A methionine, its flexible, nonpolar side chain carried on a loop, is the landmark of this binding site. Beside it run strands that mix small hydrophobic residues with polar ones. The target is a lipid/polyisoprenoid-binding YceI-like domain-containing protein from Acidobacteria bacterium RIFCSPLOWO2_12_FULL_66_21, and its partner is an 86-residue minibinder.

Target sequence: MEAMKPVARCTIALAVMLTLTAPAVAQKYQGVAVKSGRAAFKFAGKDLAFNHVEGGLQQVEGFTLATLVFRPDLKGKWNTHLNLVLMYQAPGKVDLEAAFTMSGLSMFSDGDVSRFTKGKSKCTITLTRATPTEVEGTADCPLLHDIGGEVRPPLTNLTFSATTK

Starting binder sequence: MTPEELQEALESGEGIGKRKLKETDDEILYLGAIIRHNEETDTYTLTPYLVLSDKDGKVTNFKQLPVITRDNEEVLKNMGYIMLDN

Here is the predicted structure of the unmutated complex.
């Protein structure tokens, strides 16, 4: 459409608003809580397995938003957990550098955060199963940062799964 | 919620950050989020927003994204950092 310049600025902003969001209905989600899942990985030189998952898979305007937290056990404090936020439509590599993505990874341990920081960190997340009801994948994050931008331990050899079934 | 109320919340201690997505001559589009405590249930909510503002930072429009509720504030803060500070 050739007449896109002045309309394109308004149209691009409106189109981005429409394609990135669902209608805001405060009490009406289409999300489903996960029932089981697991994450296994190496972090700070240790092999870890978190066998408990909390979170859900939500359908948002043609994509699935998975918000998952993996923890080593269901008791005690939340002093150690792995967060994954995954925005997807299909299996494949997650585009962590896309401007409009909410996808990312963060490990909380010993009061410290080690996370993927756009433009600084190095992390590859690949989804091997990516449906409205199940998500599975792998990740290798050789370079992570804290909130202040300082380098933190890598998180490597991650395999993870979560299902609502 | 009004745009003015969202602006105040994002600028308060309830706001956990902003991530600019696009900027034009007249407008800024960004992701923002707030965390609130529900004392009655002792739970926390993370509410992300897609926000449109003018160049002076006045919120003119917004869209609420799915709310996430957990019984632990640190979990929600770390999810918010994932979403906003990429």
């Amino acid at each position: 459409m050739e007449a896109m310049k002045p309309v394109a600025r308004c149209t691009i902003a409106l189109a981005v608003m429409l394609t990135l969001t669902a209608p805001a209905v405060a009490q009406k989600y289409q999300g489903v809580a996960v029932k089981s899942g697991r994450a296994a990985f190496k972090f700070a030189g240790k092999d870890l397995a978190f066998n408990h998952v909390e979170g859900g898979l939500q359908q948002v305007e043609g994509f699935t938003l998975a918000t998952l937290v993996f923890r080593p056990d269901l008791k005690g404090k939340w002093n150690t957990h792995l967060n994954l936020v995954l925005m997807y439509q299909a299996p494949g590599k997650v585009d962590l550098e896309a401007a409009f993505t909410m996808s990312g990874l963060s490990m909380f341990s010993d009061g410290d955060v080690s996370r993927f920081t756009k433009g600084k960190s190095k992390c590859t997340i690949t989804l091997t199963r990516a449906t409205p009801t199940e998500v599975e994948g792998t990740a290798d994050c050789p370079l992570l940062h804290d909130i202040g931008g300082e380098v933190r331990p890598p998180l490597t050899n991650l395999t993870f799964s979560a299902t609502t079934k | 919620m009004t745009p003015e109320e969202l602006q105040e919340a994002l600028e308060s201690g309830e706001g956990i950050g902003k991530r600019k997505l696009k900027e034009t001559d007249d407008e800024i589009l960004y992701l923002g989020a707030i965390i609130r405590h529900n004392e009655e249930t002792d739970t926390y909510t993370l509410t992300p927003y897609l926000v449109l503002s003018d160049k002076d930072g006045k919120v003119t429009n917004f869209k609420q994204l799915p709310v996430i509720t957990r019984d632990n504030e640190e979990v929600l803060k770390n999810m918010g950092y994932i979403m906003l500070d990429n």

All structures and binding effects described here are computed, not measured. The landmark is target Met102, which binder Leu65 and Met83 touch at the outset, while the binder's second helix lies across the target's strands. Each design mutates the running best, initially the starting binder.

## Design 1: positions 65, 70 and 79

With tryptophan in place of Leu65, tyrosine in place of Arg70 and aspartate in place of Met79, affinity is estimated to be far lower than that of the running best. Originally, binder Leu65 rests on target Met102, binder Met79 lies against target Thr67 and Asn83, and binder Arg70 only skims the surface. The variant cannot be placed reliably on the target. A bulky ring at 65 or a buried charge at 79 could be responsible, but the effects are not separable.

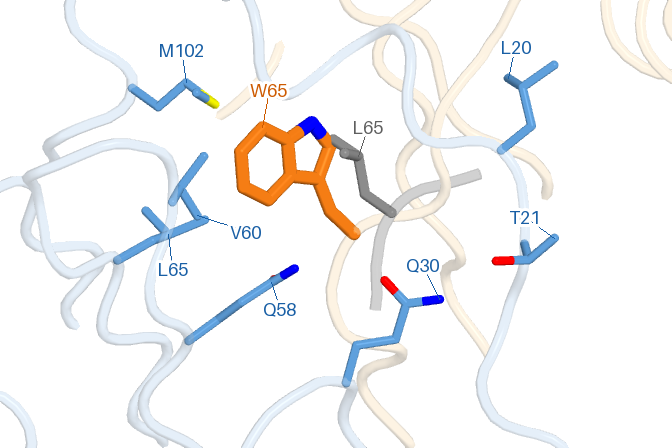
Tryptophan in place of binder Leu65 is shown near target Leu20, Gln58 and Met102, with the old side chain gray, the new one orange and target residues blue. Dashes in these pictures mark polar contacts in a single prediction; the discussion ignores those that don't recur across predictions.

## Design 2: position 70

With methionine in place of Arg70, modelled binding moves neither up nor down to any clear degree, so the running best stays. The arginine grazes several target residues, whereas methionine settles against target Glu54 and Val69. Closer packing at this strand position apparently adds little on balance.

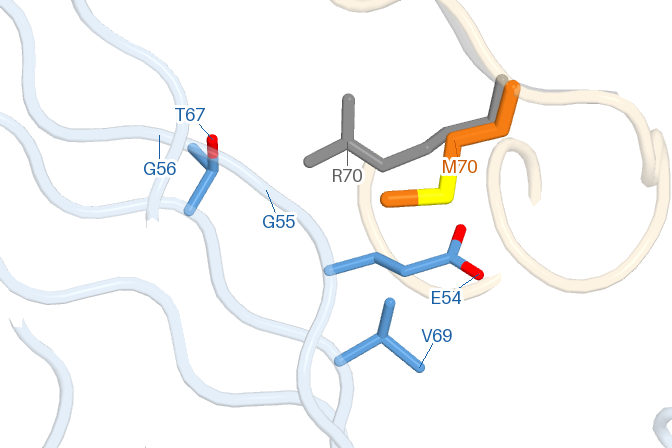
Methionine in place of binder Arg70 is shown with target Glu54, Thr67 and Val69.

## Design 3: positions 19, 72 and 78

If valine in place of Arg19, valine in place of Asn72 and leucine in place of Asn78 are tested together, they should come out far behind the running best. Binder Arg19 hydrogen-bonds to the backbone of target Ala99 and Thr101, binder Asn72 leans on target Trp78, and binder Asn78 hydrogen-bonds to target His81. No dependable bound structure emerges for the variant. Hydrocarbon side chains cannot supply those hydrogen bonds, which plausibly accounts for the loss.

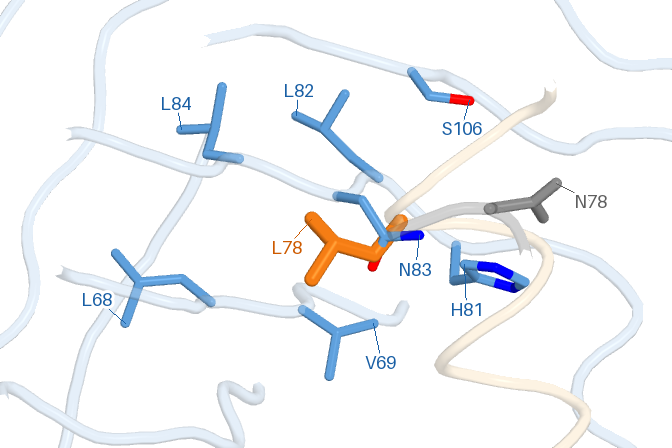
Leucine in place of binder Asn78 is overlaid on the earlier pose, near target His81, Asn83 and Ser106.

## Design 4: positions 19, 63 and 78

Combining valine in place of Arg19, glutamine in place of Lys63 and serine in place of Asn78 seems to hurt predicted binding greatly. The binder's placement is again uncertain. Its Lys63 has no consistent target contact to lose, and serine, though polar, may be too short to reach target His81. The valine at 19, shared with design 3, suggests that the arginine matters, although both designs also alter position 78.

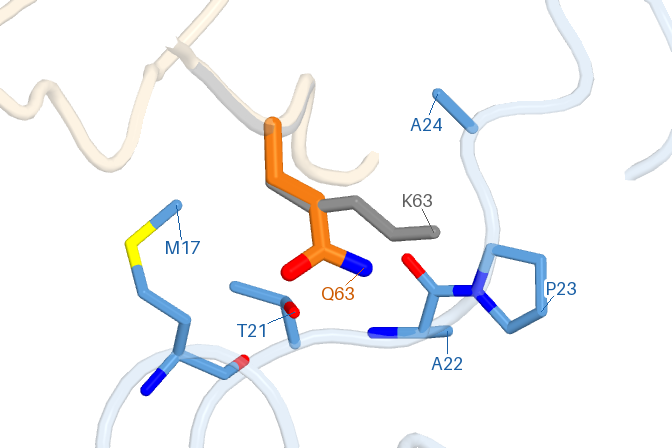
Glutamine in place of binder Lys63 is overlaid on the earlier pose, with target Met17, Thr21 and Pro23.

## Design 5: position 65

With aspartate in place of Leu65, the estimated affinity is lower than that of the running best. The binder's leucine covers target Met102, and the variant has no trustworthy docked position. This lone mutation suggests a preference for nonpolar contact here, since a carboxylate must shed water to approach methionine and gains little in return.

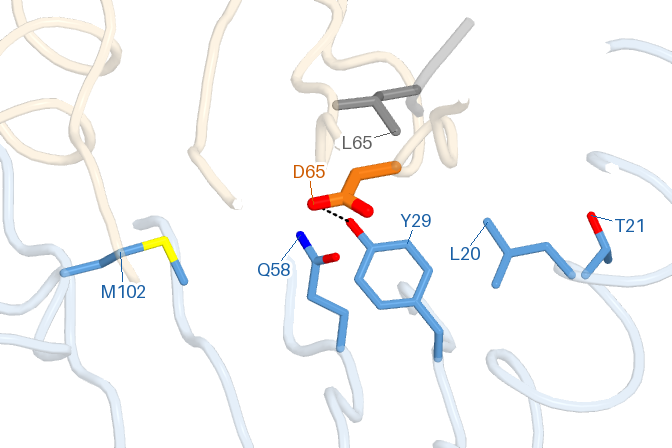
Aspartate in place of binder Leu65 is shown with target Tyr29, Gln58 and Met102.

## Design 6: positions 31, 62 and 70

With phenylalanine in place of Leu31, valine in place of Phe62 and threonine in place of Arg70, modelled binding moves downward from the running best. Binder Leu31 and Arg70 only brush the target, and binder Phe62 makes no lasting contact. The variant's binding geometry is unresolved, and such faint contacts do not explain why.

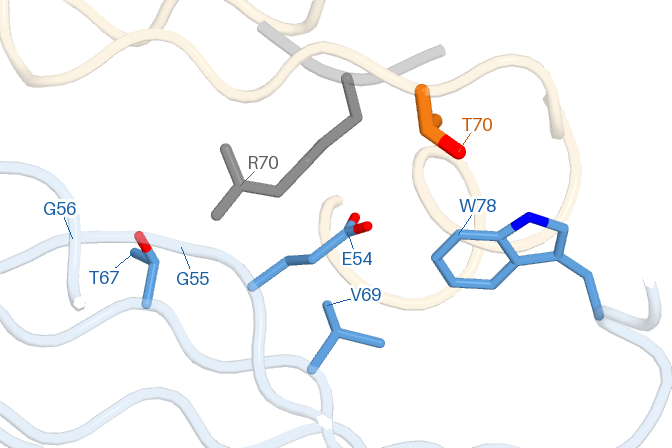
Threonine in place of binder Arg70 is shown with target Glu54, Thr67, Val69 and Trp78.

## Design 7: position 66

If alanine in place of Pro66 is tested, it should come out far ahead, and it becomes the running best. The proline presses against target Tyr29 and Gln58, while alanine only grazes target Gln58 and the target's own Leu65. Elsewhere, binder Asp85 gains a hydrogen bond to the backbone of target Lys118. Local contact thus shrinks as the prediction improves. Proline's ring restricts the backbone, so one inference is that removing it lets this loop, and with it the whole binder, sit more comfortably.

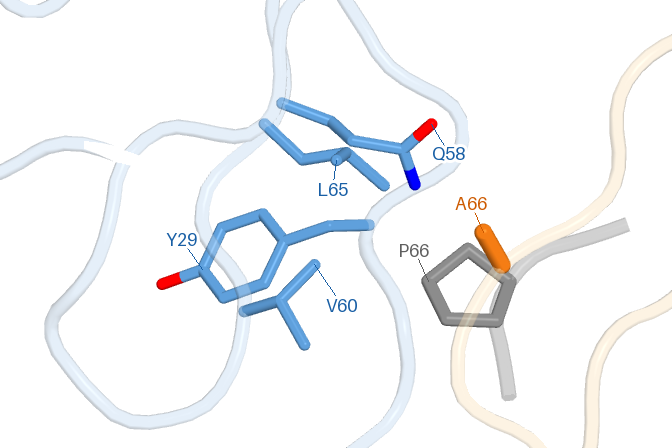
Alanine in place of binder Pro66 is shown with target Tyr29, Gln58, Val60 and Leu65.

## Design 8: positions 74 and 78

Pairing methionine in place of Glu74 with aspartate in place of Asn78 seems to help predicted binding, and both mutations are carried forward. In the binder's second helix, Glu74 touches target Phe108, whereas methionine reaches both that ring and target Trp78. The aspartate hydrogen-bonds to target Asn83 and Ser106, where the asparagine bonds to target His81. A flexible nonpolar chain suits aromatic neighbors, and a carboxylate suits hydrogen-bond donors, so either mutation or both may contribute.

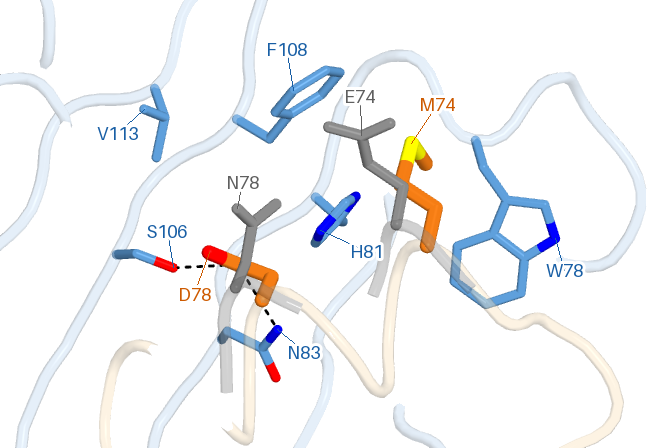
Aspartate in place of binder Asn78 and methionine in place of binder Glu74 are shown with target Trp78, His81, Asn83, Ser106 and Phe108.

## Design 9: positions 22, 70 and 81

With glutamate in place of Lys22, aspartate in place of Arg70 and aspartate in place of Tyr81, affinity is estimated to be higher, and all three join the running best. Binder Arg70 by now lies against target Gly55 and bonds to the backbone of target Thr67. Aspartate trades these contacts for a salt bridge to target Arg71, despite the like charge of target Glu54 nearby. Binder Glu22 scarcely reaches target Phe100, and position 81 keeps its backbone hydrogen bond to target Arg115.

Elsewhere, binder Lys63 meets target Gln27 and binder Asp78 bonds to target His81, while binder Met74 and Val75 leave target Trp78. The salt bridge is an attractive explanation for the gain, but it is not tested alone.

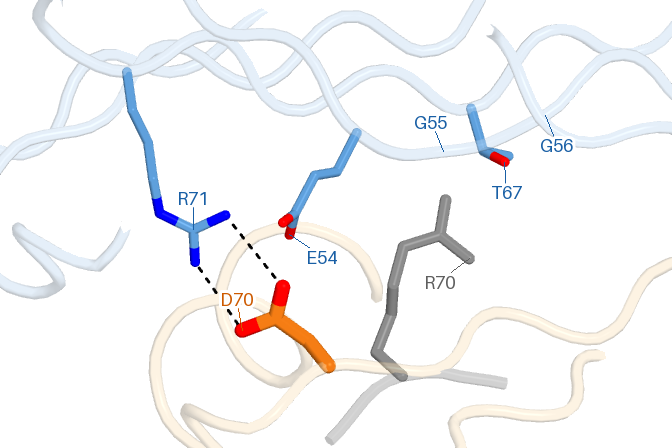
Aspartate in place of binder Arg70 is shown with target Glu54, Thr67 and Arg71.

## Design 10: positions 11 and 27

With aspartate in place of Glu11 and glutamine in place of Glu27, modelled binding drops far below the running best. Neither binder glutamate holds a stable contact with the target, yet the variant cannot be docked with confidence. The contacts offer no explanation.

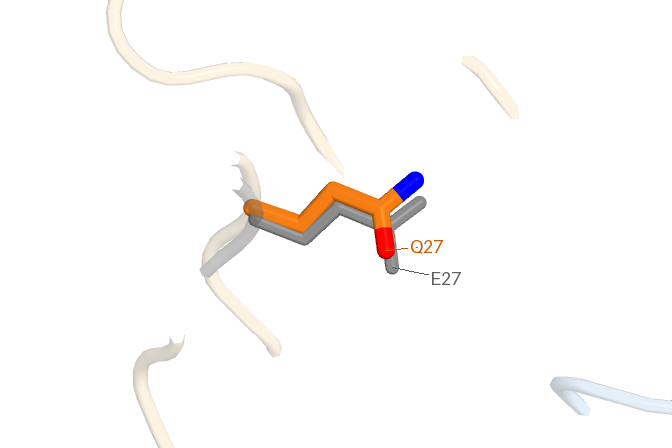
Glutamine in place of binder Glu27 is overlaid on the earlier pose, with no target residue close enough to draw.

## Design 11: positions 13 and 77

If glutamate in place of Gly13 and arginine in place of Lys77 are tested, they should finish far behind the running best. Neither position engages the target steadily before or after, but the binder shifts, and its Leu52 and Asn61 lose their hold on target Leu20. Glycine permits loop shapes that other residues resist, so an indirect effect from position 13 is possible.

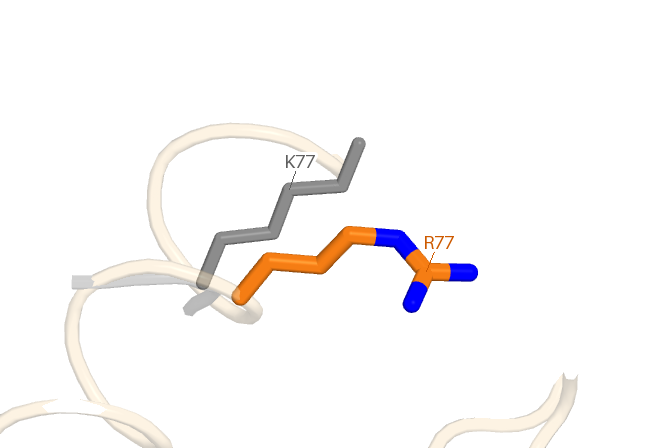
Arginine in place of binder Lys77 is shown with no target residue in drawing range.

## Design 12: position 31

Lysine in place of Leu31 seems to hurt predicted binding relative to the running best. The leucine lightly touches target Met102, while lysine hydrogen-bonds to the backbone of target Thr101. The binder repositions, adding contacts with target Phe100 and Phe108, but its Arg19 loses the backbone bonds to target Ala99 and Thr101. The new contacts apparently fail to repay that loss, even though the arginine also escapes the like charge of target Lys118.

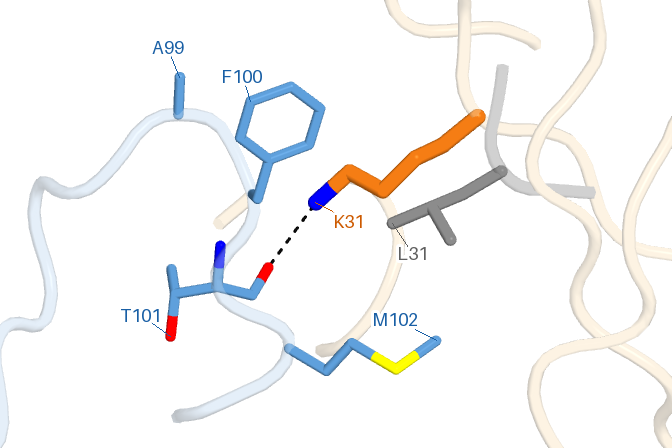
Lysine in place of binder Leu31 is shown with target Ala99, Phe100, Thr101 and Met102.

## Design 13: positions 65, 78 and 82

With valine in place of Leu65, asparagine in place of Asp78 and glycine in place of Ile82, affinity is estimated to be much lower than that of the running best. Valine still touches target Met102, and asparagine still bonds to target His81. Binder Ile82, however, nestles among target Asn83, Val85, Gly104, Leu105 and Ser106, and glycine gives up that patch, merely grazing target Arg115. Contacts with target Val16 and Leu20 also disappear. Glycine, which lacks a side chain and tends to destabilize helices, is the likeliest cause, though it is not isolated.

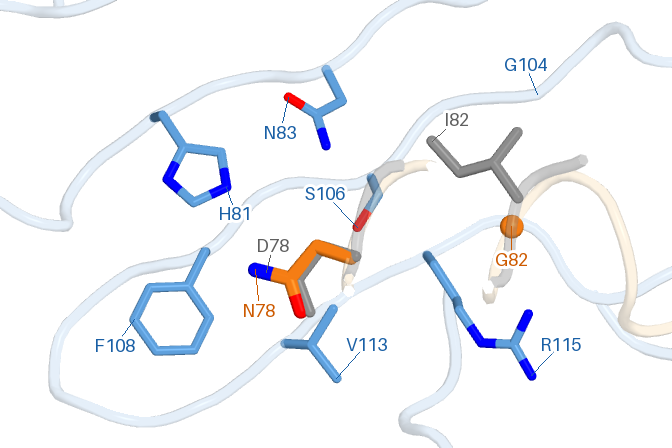
Glycine in place of binder Ile82 and asparagine in place of binder Asp78 are shown with target His81, Asn83, Gly104 and Ser106.

## Design 14: positions 31 and 34

With lysine in place of Leu31 and threonine in place of Ile34, modelled binding moves sharply downward from the running best. Binder Leu31 skims target Met102, binder Ile34 has no regular target partner, and the variant yields no credible complex. The drop exceeds that from the lysine alone, hinting that threonine adds a cost in this combination, perhaps within the strand they share.

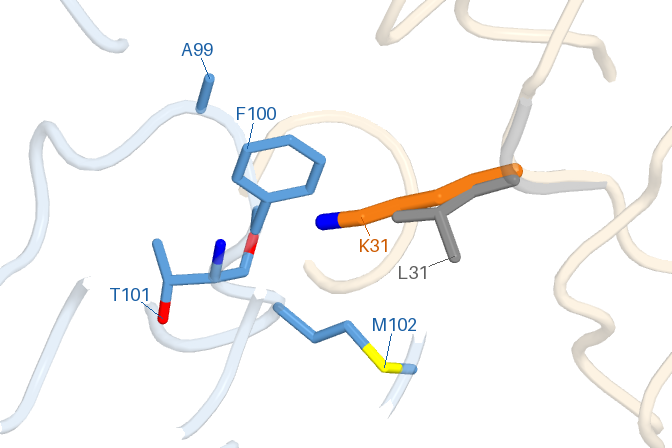
Lysine in place of binder Leu31 is overlaid on the earlier pose, beside target Ala99 through Met102.

## Design 15: positions 34 and 77

If threonine in place of Ile34 and arginine in place of Lys77 are tested, they should come out about level with the running best, which is retained. Neither position makes persistent target contact in either form. The backbone of binder Leu65 gains a hydrogen bond to target Gln58, while binder Lys63 stops packing against target Gln27. Tolerance of this pair points toward the glutamate at 13 as the problem in design 11, and suggests that any cost of threonine at 34 depends on its companions.

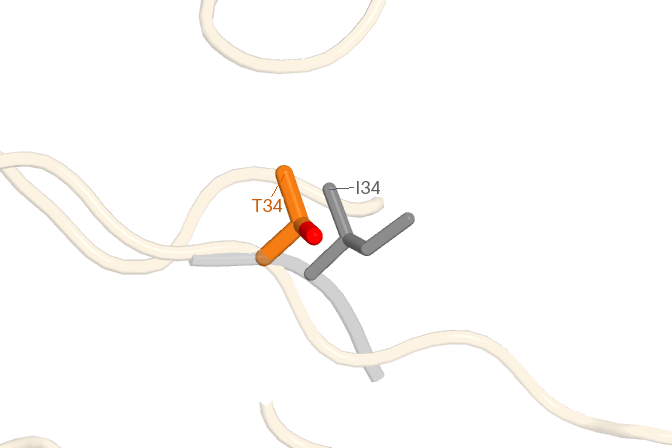
Threonine in place of binder Ile34 is shown with no target residue near enough to include.

## Design 16: positions 75 and 85

Alanine in place of Val75, together with tyrosine in place of Asp85, seems to hurt predicted binding severely. Alanine keeps the valine's contacts with target His81 and Asn83 but no longer reaches target Val69. Tyrosine gives up the aspartate's contact with target Lys118 and only brushes target Arg115. Binder Asn86 changes partners, binder Arg19 loses its bond to target Ala99, and binder Met79 parts from target Asn83. Either mutation could underlie this wider rearrangement.

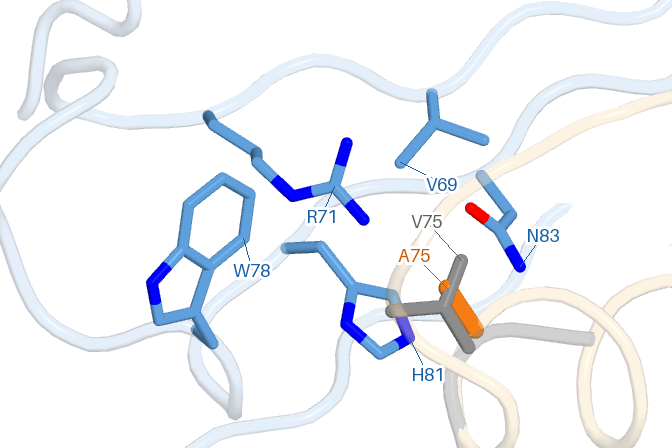
Alanine in place of binder Val75 is shown with target Val69, His81 and Asn83.

## Design 17: positions 64, 67 and 85

With proline in place of Gln64, isoleucine in place of Val67 and glycine in place of Asp85, estimated affinity is lower than that of the running best. The glutamine hardly meets target Tyr29, whereas proline lies against target Gln27, Lys28 and Tyr29 and makes a backbone hydrogen bond to target Gln58. Position 67 stays on that tyrosine but loses its own bond to Gln58, and glycine abandons target Lys118. Binder Leu52 gains contact with target Thr21, and binder Asp81 forms a salt bridge to target Arg115. The losses, or altered backbone flexibility, may outweigh these additions.

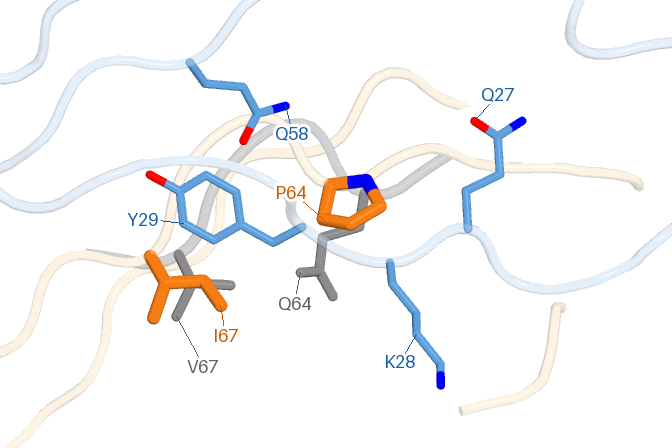
Proline in place of binder Gln64 and isoleucine in place of binder Val67 are shown with target Gln27, Lys28, Tyr29 and Gln58.

## Design 18: positions 62, 66 and 79

With leucine in place of Phe62, methionine in place of Ala66 and glutamate in place of Met79, modelled binding falls far below the running best. Binder Phe62 and Ala66 make only glancing contacts, while binder Met79 sits against target Thr67 and Asn83. As in design 1, an acidic residue at 79 accompanies the loss of a well-defined complex. Burying that charge may be costly, although crowding at 66 is also possible.

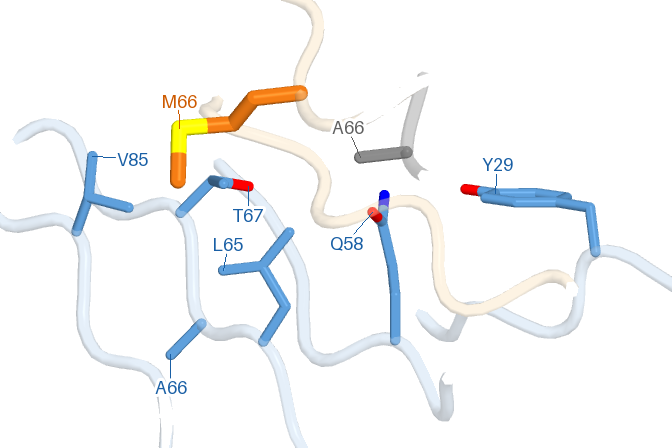
Methionine in place of binder Ala66 is overlaid on the earlier pose, near target Tyr29, Gln58 and Leu65.

## What the target wants

The best binder overall is design 9, predicted to bind far better than the start through a confidently modelled interface. It carries glutamate in place of Lys22, alanine in place of Pro66, methionine in place of Glu74, and aspartate in place of each of Arg70, Asn78 and Tyr81.

Final binder sequence: MTPEELQEALESGEGIGKRKLEETDDEILYLGAIIRHNEETDTYTLTPYLVLSDKDGKVTNFKQLAVITDDNEMVLKDMGDIMLDN

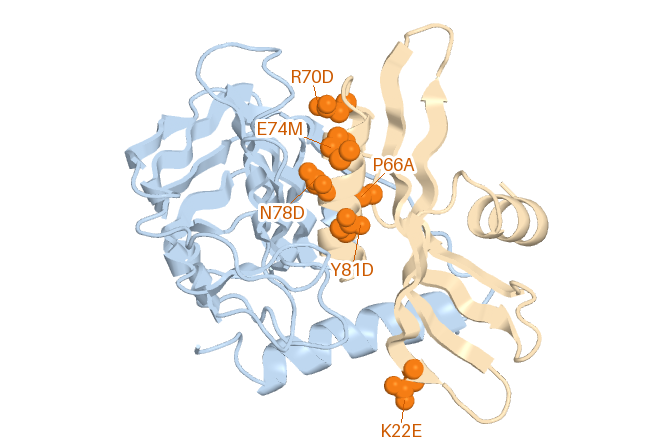
The whole final complex is shown with the target pale blue, the binder pale orange and the side chains that differ from the start as orange spheres.

The predictions favor substantial nonpolar side chains along the binder's second helix: Met74 on target Phe108, Val75 on target Val69 and His81, Met79 on target Thr67 and Asn83, and Ile82 and Met83 around target Val85. Binder Pro48, Leu65 and Met83 cover target Met102, while binder leucines 21, 29, 50 and 52 meet target Phe100, Met17, Val16 and Leu20, respectively. Alanine at binder position 66 is the only mutation shown to improve the prediction by itself.

Among polar contacts, the predictions favor binder Arg19 bonded to the backbone of target Ala99 and Thr101, and a hydrogen-bonding residue such as aspartate at 78, facing target His81. The best combination also has aspartate at 70, facing target Arg71, and keeps Asp85 beside target Lys118, although neither choice is tested alone.

The predictions disfavor aspartate at binder position 65 and lysine at 31. With less certainty, because the mutations come in groups, they also disfavor acidic residues at 79, smaller side chains at 75 and 82, and replacement of binder Gly13, Arg19 or Asp85. Even conservative mutations away from the interface, such as the pair at 11 and 27, can carry a large predicted cost.